The target is an Hpt domain-containing protein from Flavobacteriaceae.

Target sequence: MKTKNLLDLHQLSGINLHELSTNVDLEPILEECMGELDLLQQLVSLYHENALEFIGAARIHLLNSDFKELGLAAHKIKAGLAMMRTDSLHAIIVLIQKECSEDQDPKHLQFLSDCFAEEYPTVKDSIDTALANLNHG

Starting binder sequence: DEAEEFKRRFLSALKYQLKDMRERRAKNNDDPSESAEILEYGFKILRVMREAPRGPDKKEALRELRDETDNPVIKEMIDELLELLE

Structure prediction before any mutation:
Amino acid sequence: MKTKNLLDLHQLSGINLHELSTNVDLEPILEECMGELDLLQQLVSLYHENALEFIGAARIHLLNSDFKELGLAAHKIKAGLAMMRTDSLHAIIVLIQKECSEDQDPKHLQFLSDCFAEEYPTVKDSIDTALANLNHG
Amino acid sequence: DEAEEFKRRFLSALKYQLKDMRERRAKNNDDPSESAEILEYGFKILRVMREAPRGPDKKEALRELRDETDNPVIKEMIDELLELLE
């Protein structure tokens, strides 16, 4: 179920979260881990920690109008979002990074940061479900 | 054989180092940007081990990754892996 912010994101940016937020497939990531499930679990734990830390840091940076710091934080997690193939969050982070380097509109950055925080639970549930299925297979 | 034993030992060391660095970061209230680089470089190190064909090539690729980052935590992680590859 998508929030109003996530529906507005589609309209305003053309990002189709329905297509981007389908079930996460961890099989390619497990292959990168050379079949080691406990290594994959550690990388997933790091991913979740990084996403939650970004959400918290973004809130602080927006309160302080630290848009350069927000852009730096977005840039730093972008690689991990891509490597875990979580395209919806990656697309949102790219928009945050771009806004931080260009217009730095506080209302737009607040909207995008809210979109990231609202999309993350869906992505988390997809990853955790995929990981649970690998443990049973 | 020797190649499979090396892979097993390397993966064991990487898993330990990732866990250790996560635990140290939690205790020290480290900069969140450091945590993001641990994930990124975890994947990059795995790619080196998967894609570089031989030990000397793996060592050179790891040194390149170490030089790529300014993060001392990542440099330490890579240095410990390089010691394993002797």

Every structure and effect described here comes from computational prediction, and none from a binding experiment.

What happens with L46→D, at a leucine in the binder's second helix that rests against the target's C33 and L39? The mutation is predicted to destabilize the complex severely, so the starting binder remains the parent sequence, the one on which variants are built. No reliable binding pose emerges, probably because burying a charge against these nonpolar side chains is costly.

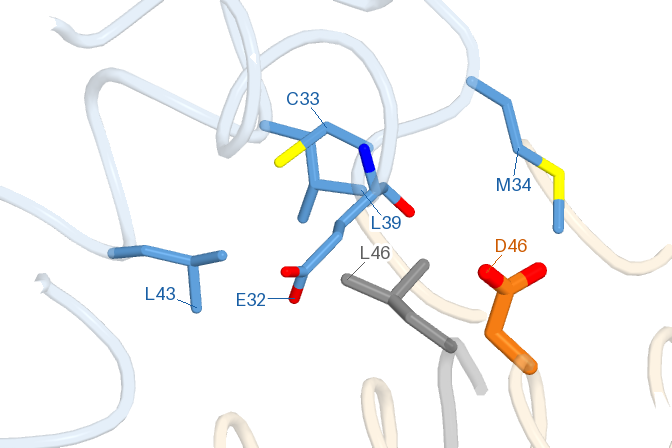
L46→D overlaid on the parent's pose near target C33, M34 and L39, with the old side chain gray, the new one orange and target residues blue. The close-ups each come from a single predicted structure, whose polar contacts are dashed; the discussion ignores those that don't recur across predictions.

F43, on the same binder helix, nestles among the target's I29, L43, M83 and M84. How does F43→D fare? The modelled interaction gets much weaker, and the binder cannot be placed with confidence. Aspartate likely leaves this greasy pocket underfilled while giving up its own contacts with water.

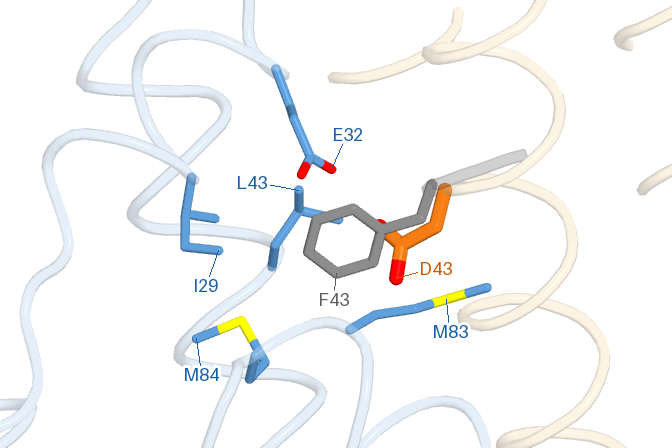
F43→D overlaid on the parent's pose, with target I29, L43, M83 and M84.

What about F43→R, which offers the same hydrophobic pocket a longer, positive side chain? This too is predicted to destabilize the complex greatly, leaving the pose uncertain. The pocket appears to reject charge of either sign.

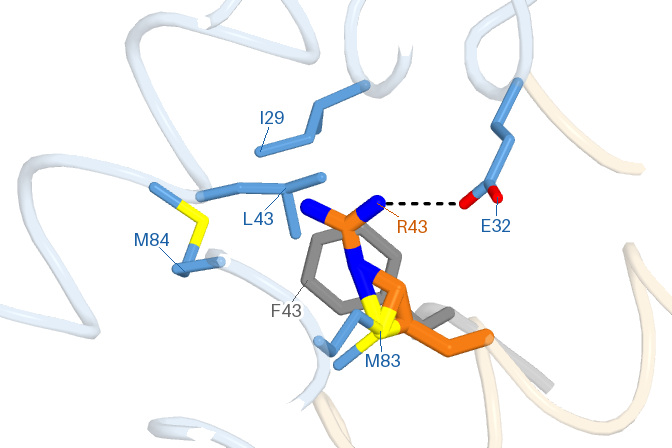
F43→R beside target I29, L43, M83 and M84.

Near the start of the second helix, binder S35 hydrogen-bonds to target N50. What does S35→H do? It makes the modelled interaction far weaker. Histidine lies against target L46 without keeping the hydrogen bond, and binder A36 loses touch with target I77. The ring may be too bulky for a spot that suits a small hydroxyl.

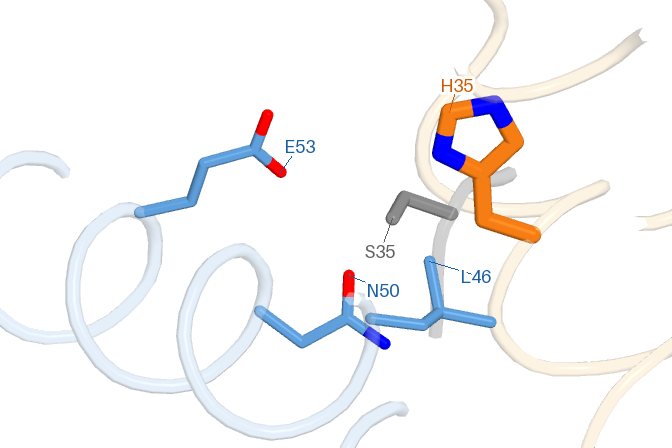
S35→H with target L46, N50 and E53.

Farther along that helix, binder R50 leans on the target's E32 and M34. What follows from R50→H? The modelled interaction gets weaker. Histidine touches target E31 and E32 but not M34, and binder E40 parts from target M83. A shorter, mostly neutral side chain is probably a poorer match for this acidic patch.

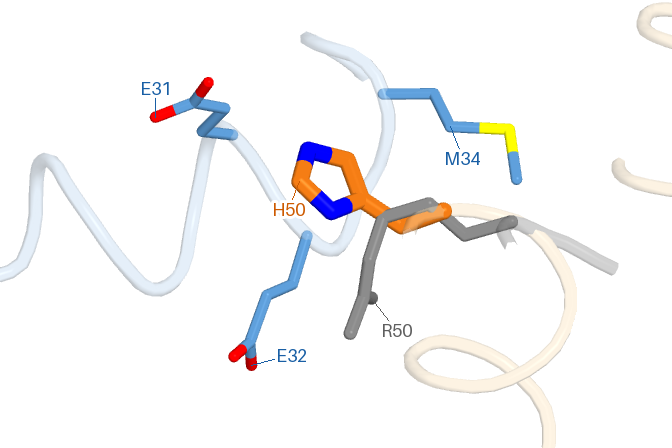
R50→H with target E31, E32 and M34.

In the binder's first helix, K15 forms salt bridges with target E36 and D38, packs against D38 and L39, and makes a backbone hydrogen bond to Q42. How does K15→R compare? It is predicted to destabilize the complex. Arginine keeps both salt bridges but loses the L39 and Q42 contacts, suggesting that its larger head fits less well despite carrying the same charge.

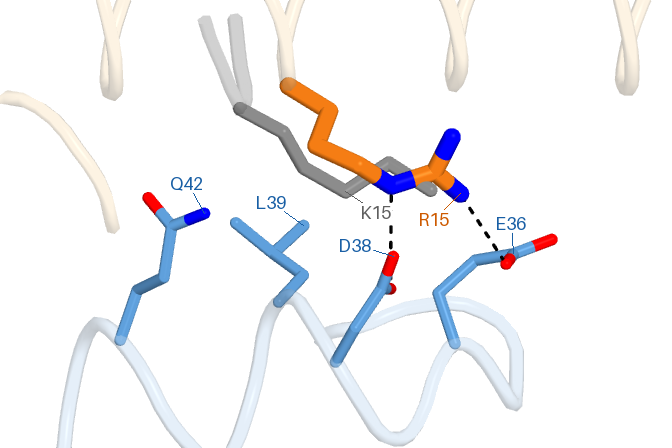
K15→R with target E36, D38, L39 and Q42.

What is the effect of R50→K, at the binder arginine lying against target E32 and M34? The modelled interaction stays about the same, and the parent sequence is retained. Lysine trades those contacts for a salt bridge with target E31, while binder R25 loses its bridge to target E49. Either long, positive side chain seems to serve here.

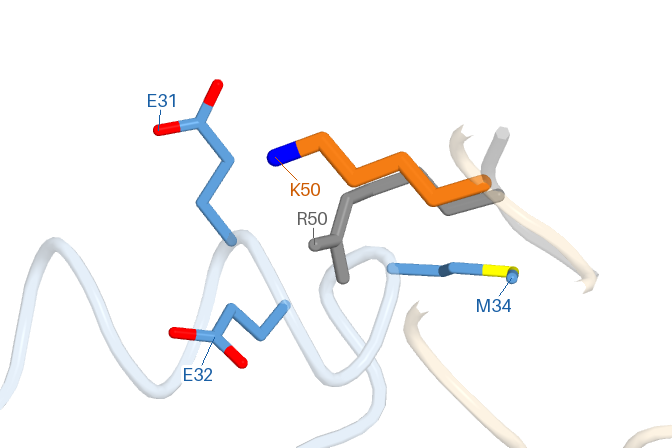
R50→K with target E31, E32 and M34.

On the first helix, binder L11 contacts target M34 and E36, while binder L18 only grazes target L39, Q42, L43 and L46. What comes of L11→M + L18→F? Together they are predicted to destabilize the complex. Methionine adds a contact with target L39, and phenylalanine settles against target L39 and L43, so the contacts do not explain the decline. Neither mutation can be blamed individually.

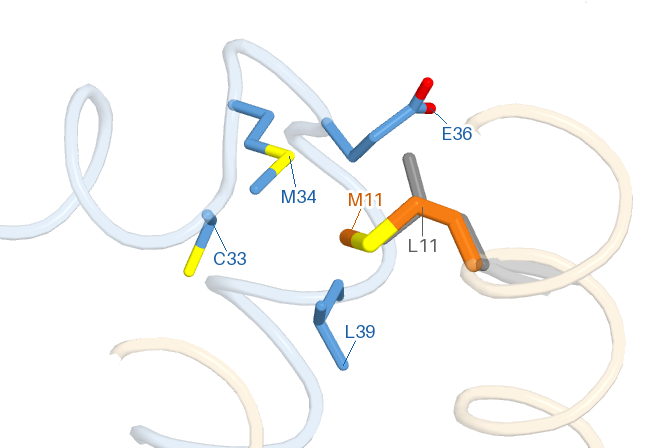
L11→M with target C33, M34, E36 and L39.

How about K7→L + L18→I, changing a binder lysine that touches target M34 along with that loosely engaged leucine? The predicted stability is essentially unchanged, and neither mutation is kept. Leucine still meets M34, isoleucine only skims the same target residues, and binder R22 gains a hydrogen bond to target S45. Both positions seem to do much the same job as before.

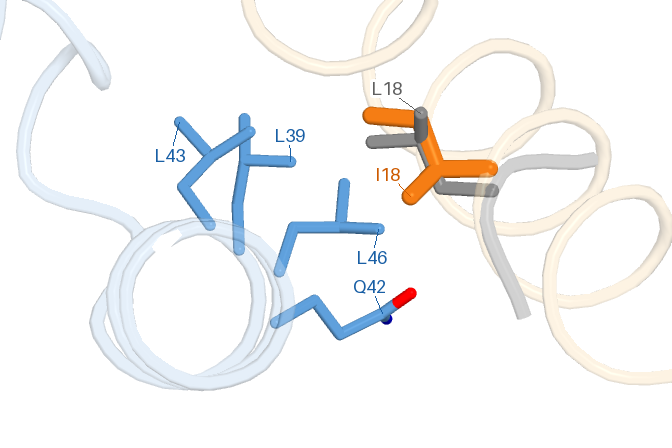
L18→I with target L39, Q42, L43 and L46.

Binder L39, in the second helix, sits against the target's L43, L46, Y47 and G80. What does L39→H bring? The modelled interaction weakens sharply, with no dependable pose. A polar ring is probably ill suited to this largely hydrophobic surface.

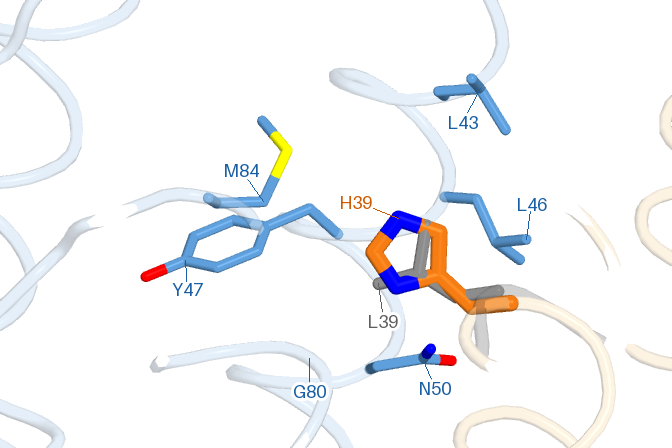
L39→H with target L43, L46, Y47 and G80.

Binder A36 touches target K76 and I77, and binder F43 occupies the pocket of target I29, L43, M83 and M84. What results from A36→G + F43→V? The pair is predicted to destabilize the complex heavily, and no convincing pose is found. Glycine can loosen a helix and valine may be too short for the pocket, but this variant cannot separate the two effects.

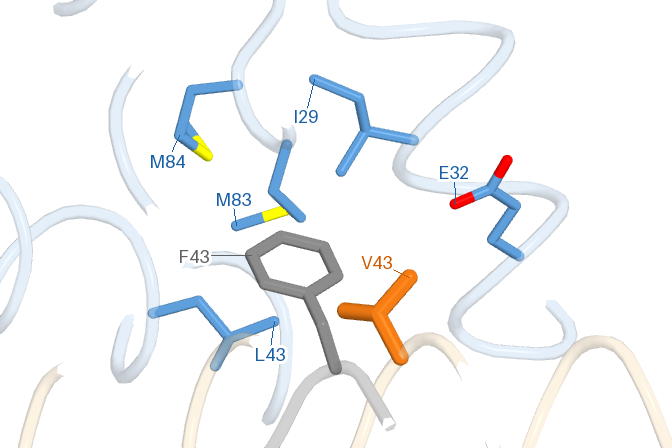
F43→V with target I29, L43, M83 and M84.

What happens when K15→A shortens the binder lysine that bridges to target E36 and D38 and also contacts L39 and Q42? The modelled interaction gets stronger, and this variant becomes the parent sequence. Alanine touches target L39 and the salt bridges vanish. Binder L14 now packs against target L39, and binder L18 against target Q42 and L46, although binder K44 leaves target M83. A small side chain likely lets the first helix settle closer, which outweighs the lost charge pairs.

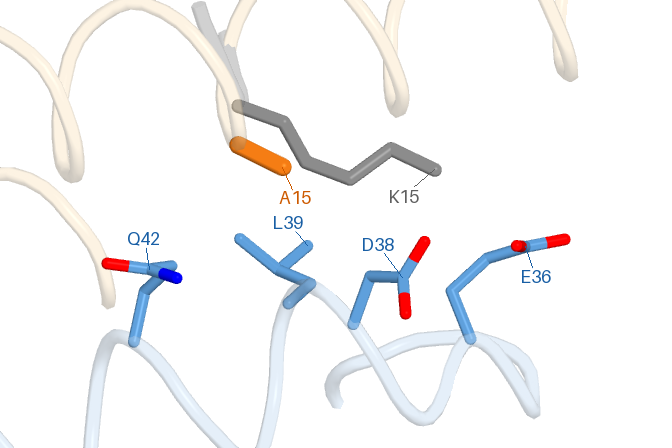
K15→A with target E36, D38, L39 and Q42.

In this parent sequence, binder S35 hydrogen-bonds to both N50 and E53 of the target. How does S35→I turn out? A large destabilization of the complex is predicted, with no trustworthy pose. Isoleucine has no hydroxyl for those bonds, and its branched bulk may crowd the site.

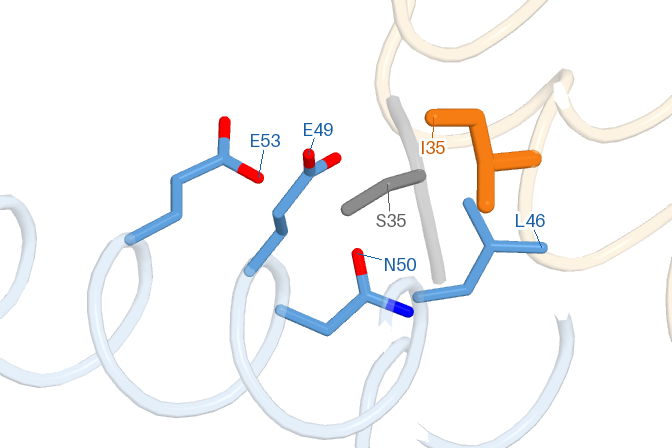
S35→I with target L46, E49, N50 and E53.

Binder A36 packs against target K76 and I77 and makes a backbone hydrogen bond to target N50. What does A36→G do alone? It leaves the modelled interaction about where it was and is not carried forward. The packing disappears but the hydrogen bond survives, so the methyl group seems dispensable. This points to F43→V as the main liability in the earlier pair, though the parent sequence has changed since.

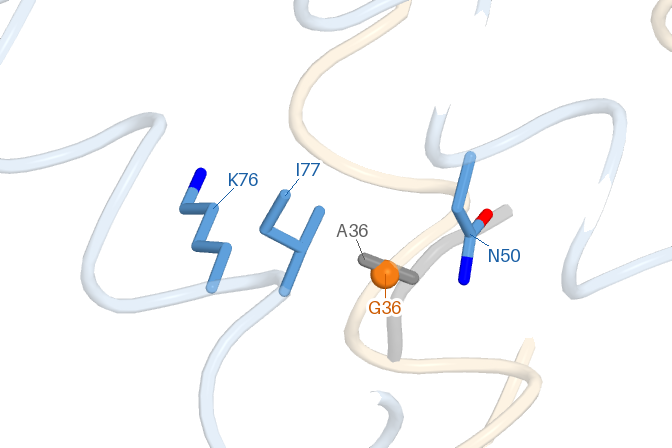
A36→G with target N50, K76 and I77.

What is the result of L11→N, at the binder leucine resting on target M34 and E36? The modelled interaction becomes much weaker. Asparagine instead touches target L39 and hydrogen-bonds to Q42. Binder L14 and A15 lose target L39, binder L18 loses target Q42, and binder E4 comes close to the like-charged target E36. Without this hydrophobic anchor the first helix appears to slip, and new contacts from binder K7 do not compensate.

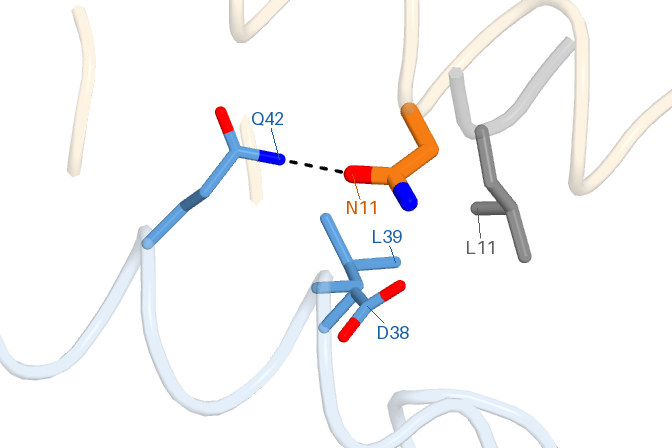
L11→N with target D38, L39 and Q42, the old binder overlaid on the new pose.

Binder S12, on the first helix, has no lasting target contact, while binder F43 lies among target I29, E32, L43, M83 and M84. How does S12→R + F43→L fare? The pair is predicted to stabilize the complex, and this variant becomes the parent sequence. Arginine packs against target E36 and forms a salt bridge with it, while leucine contacts target L43, A79 and M83. Binder E4 and R8 now reach target M34, though a few contacts go, including binder S35's hydrogen bond to target N50. The added charge pair and a still hydrophobic pocket residue plausibly suit the target, but their contributions cannot be separated.

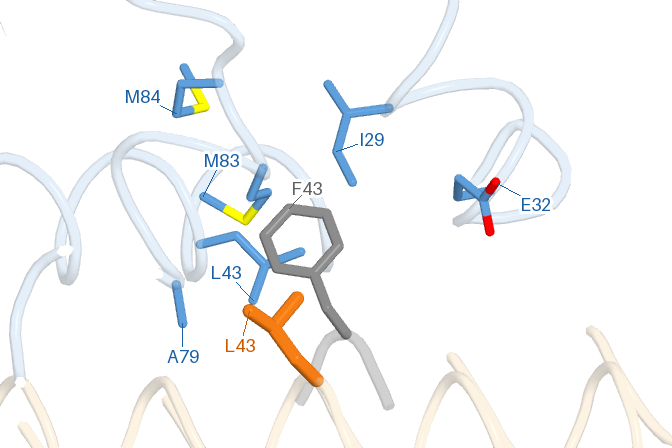
F43→L with target I29, L43, A79, M83 and M84.

Binder S35 now touches target E49 and hydrogen-bonds to target E53. What does S35→I do in this setting? Once again the modelled interaction is far weaker and the pose unresolved. Even without the N50 bond, this position seems to need a small polar residue.

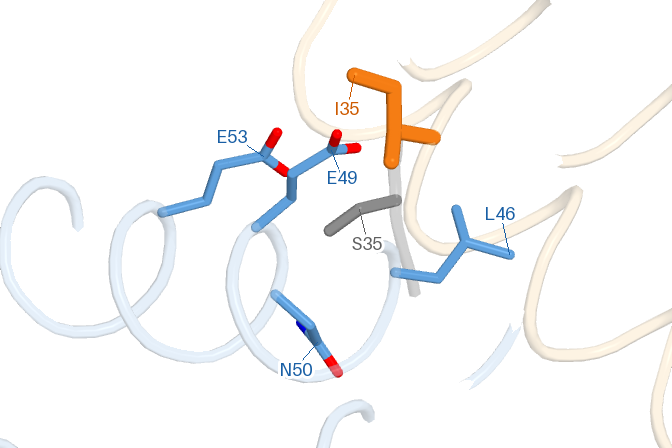
S35→I overlaid on the parent's pose, with target L46, E49, N50 and E53.

Binder A15 currently sits against target D38 and L39. What follows from A15→H? It is predicted to destabilize the complex, so alanine stays. Histidine keeps both contacts, reaches target Q42 and hydrogen-bonds to the backbone of D38. Other contacts rearrange, with binder R12 no longer packing on target E36 and binder L18 leaving target Q42. As with lysine and arginine, bulk here may hold the helix away.

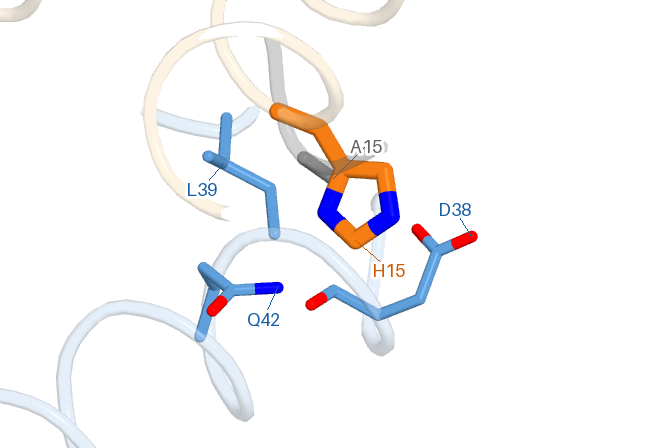
A15→H with target D38, L39 and Q42.

The best design overall carries S12→R + K15→A + F43→L. It has a confidently modelled interface and is predicted to bind more strongly than the starting binder.

Final binder sequence: DEAEEFKRRFLRALAYQLKDMRERRAKNNDDPSESAEILEYGLKILRVMREAPRGPDKKEALRELRDETDNPVIKEMIDELLELLE

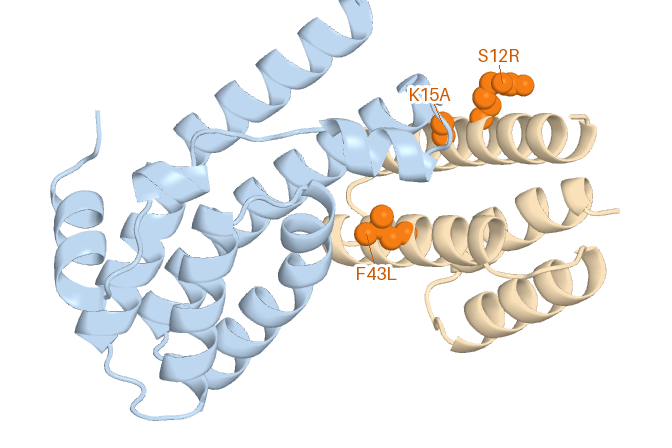
The final complex, with the target pale blue, the binder pale orange and the side chains that differ from the start as orange spheres.

For this target, the predictions favor a hydrophobic core built from binder L11, L39, L46 and a leucine or phenylalanine at 43, covering the target's C33, M34, L39, L43, L46 and M83. Binder position 15 does best small, apparently letting L14 and L18 join the interface, and position 35 does best as a small hydrogen-bonding serine. Around the edge, long positive side chains suit the target's glutamates: binder R12 by target E36, binder R22 and R25 by target E49 and E53, and arginine or lysine at binder position 50 by target E31 and E32. The predictions argue against polar or charged residues in the core, against bulk at binder positions 15 and 35, and against assuming that extra contacts alone make a better binder.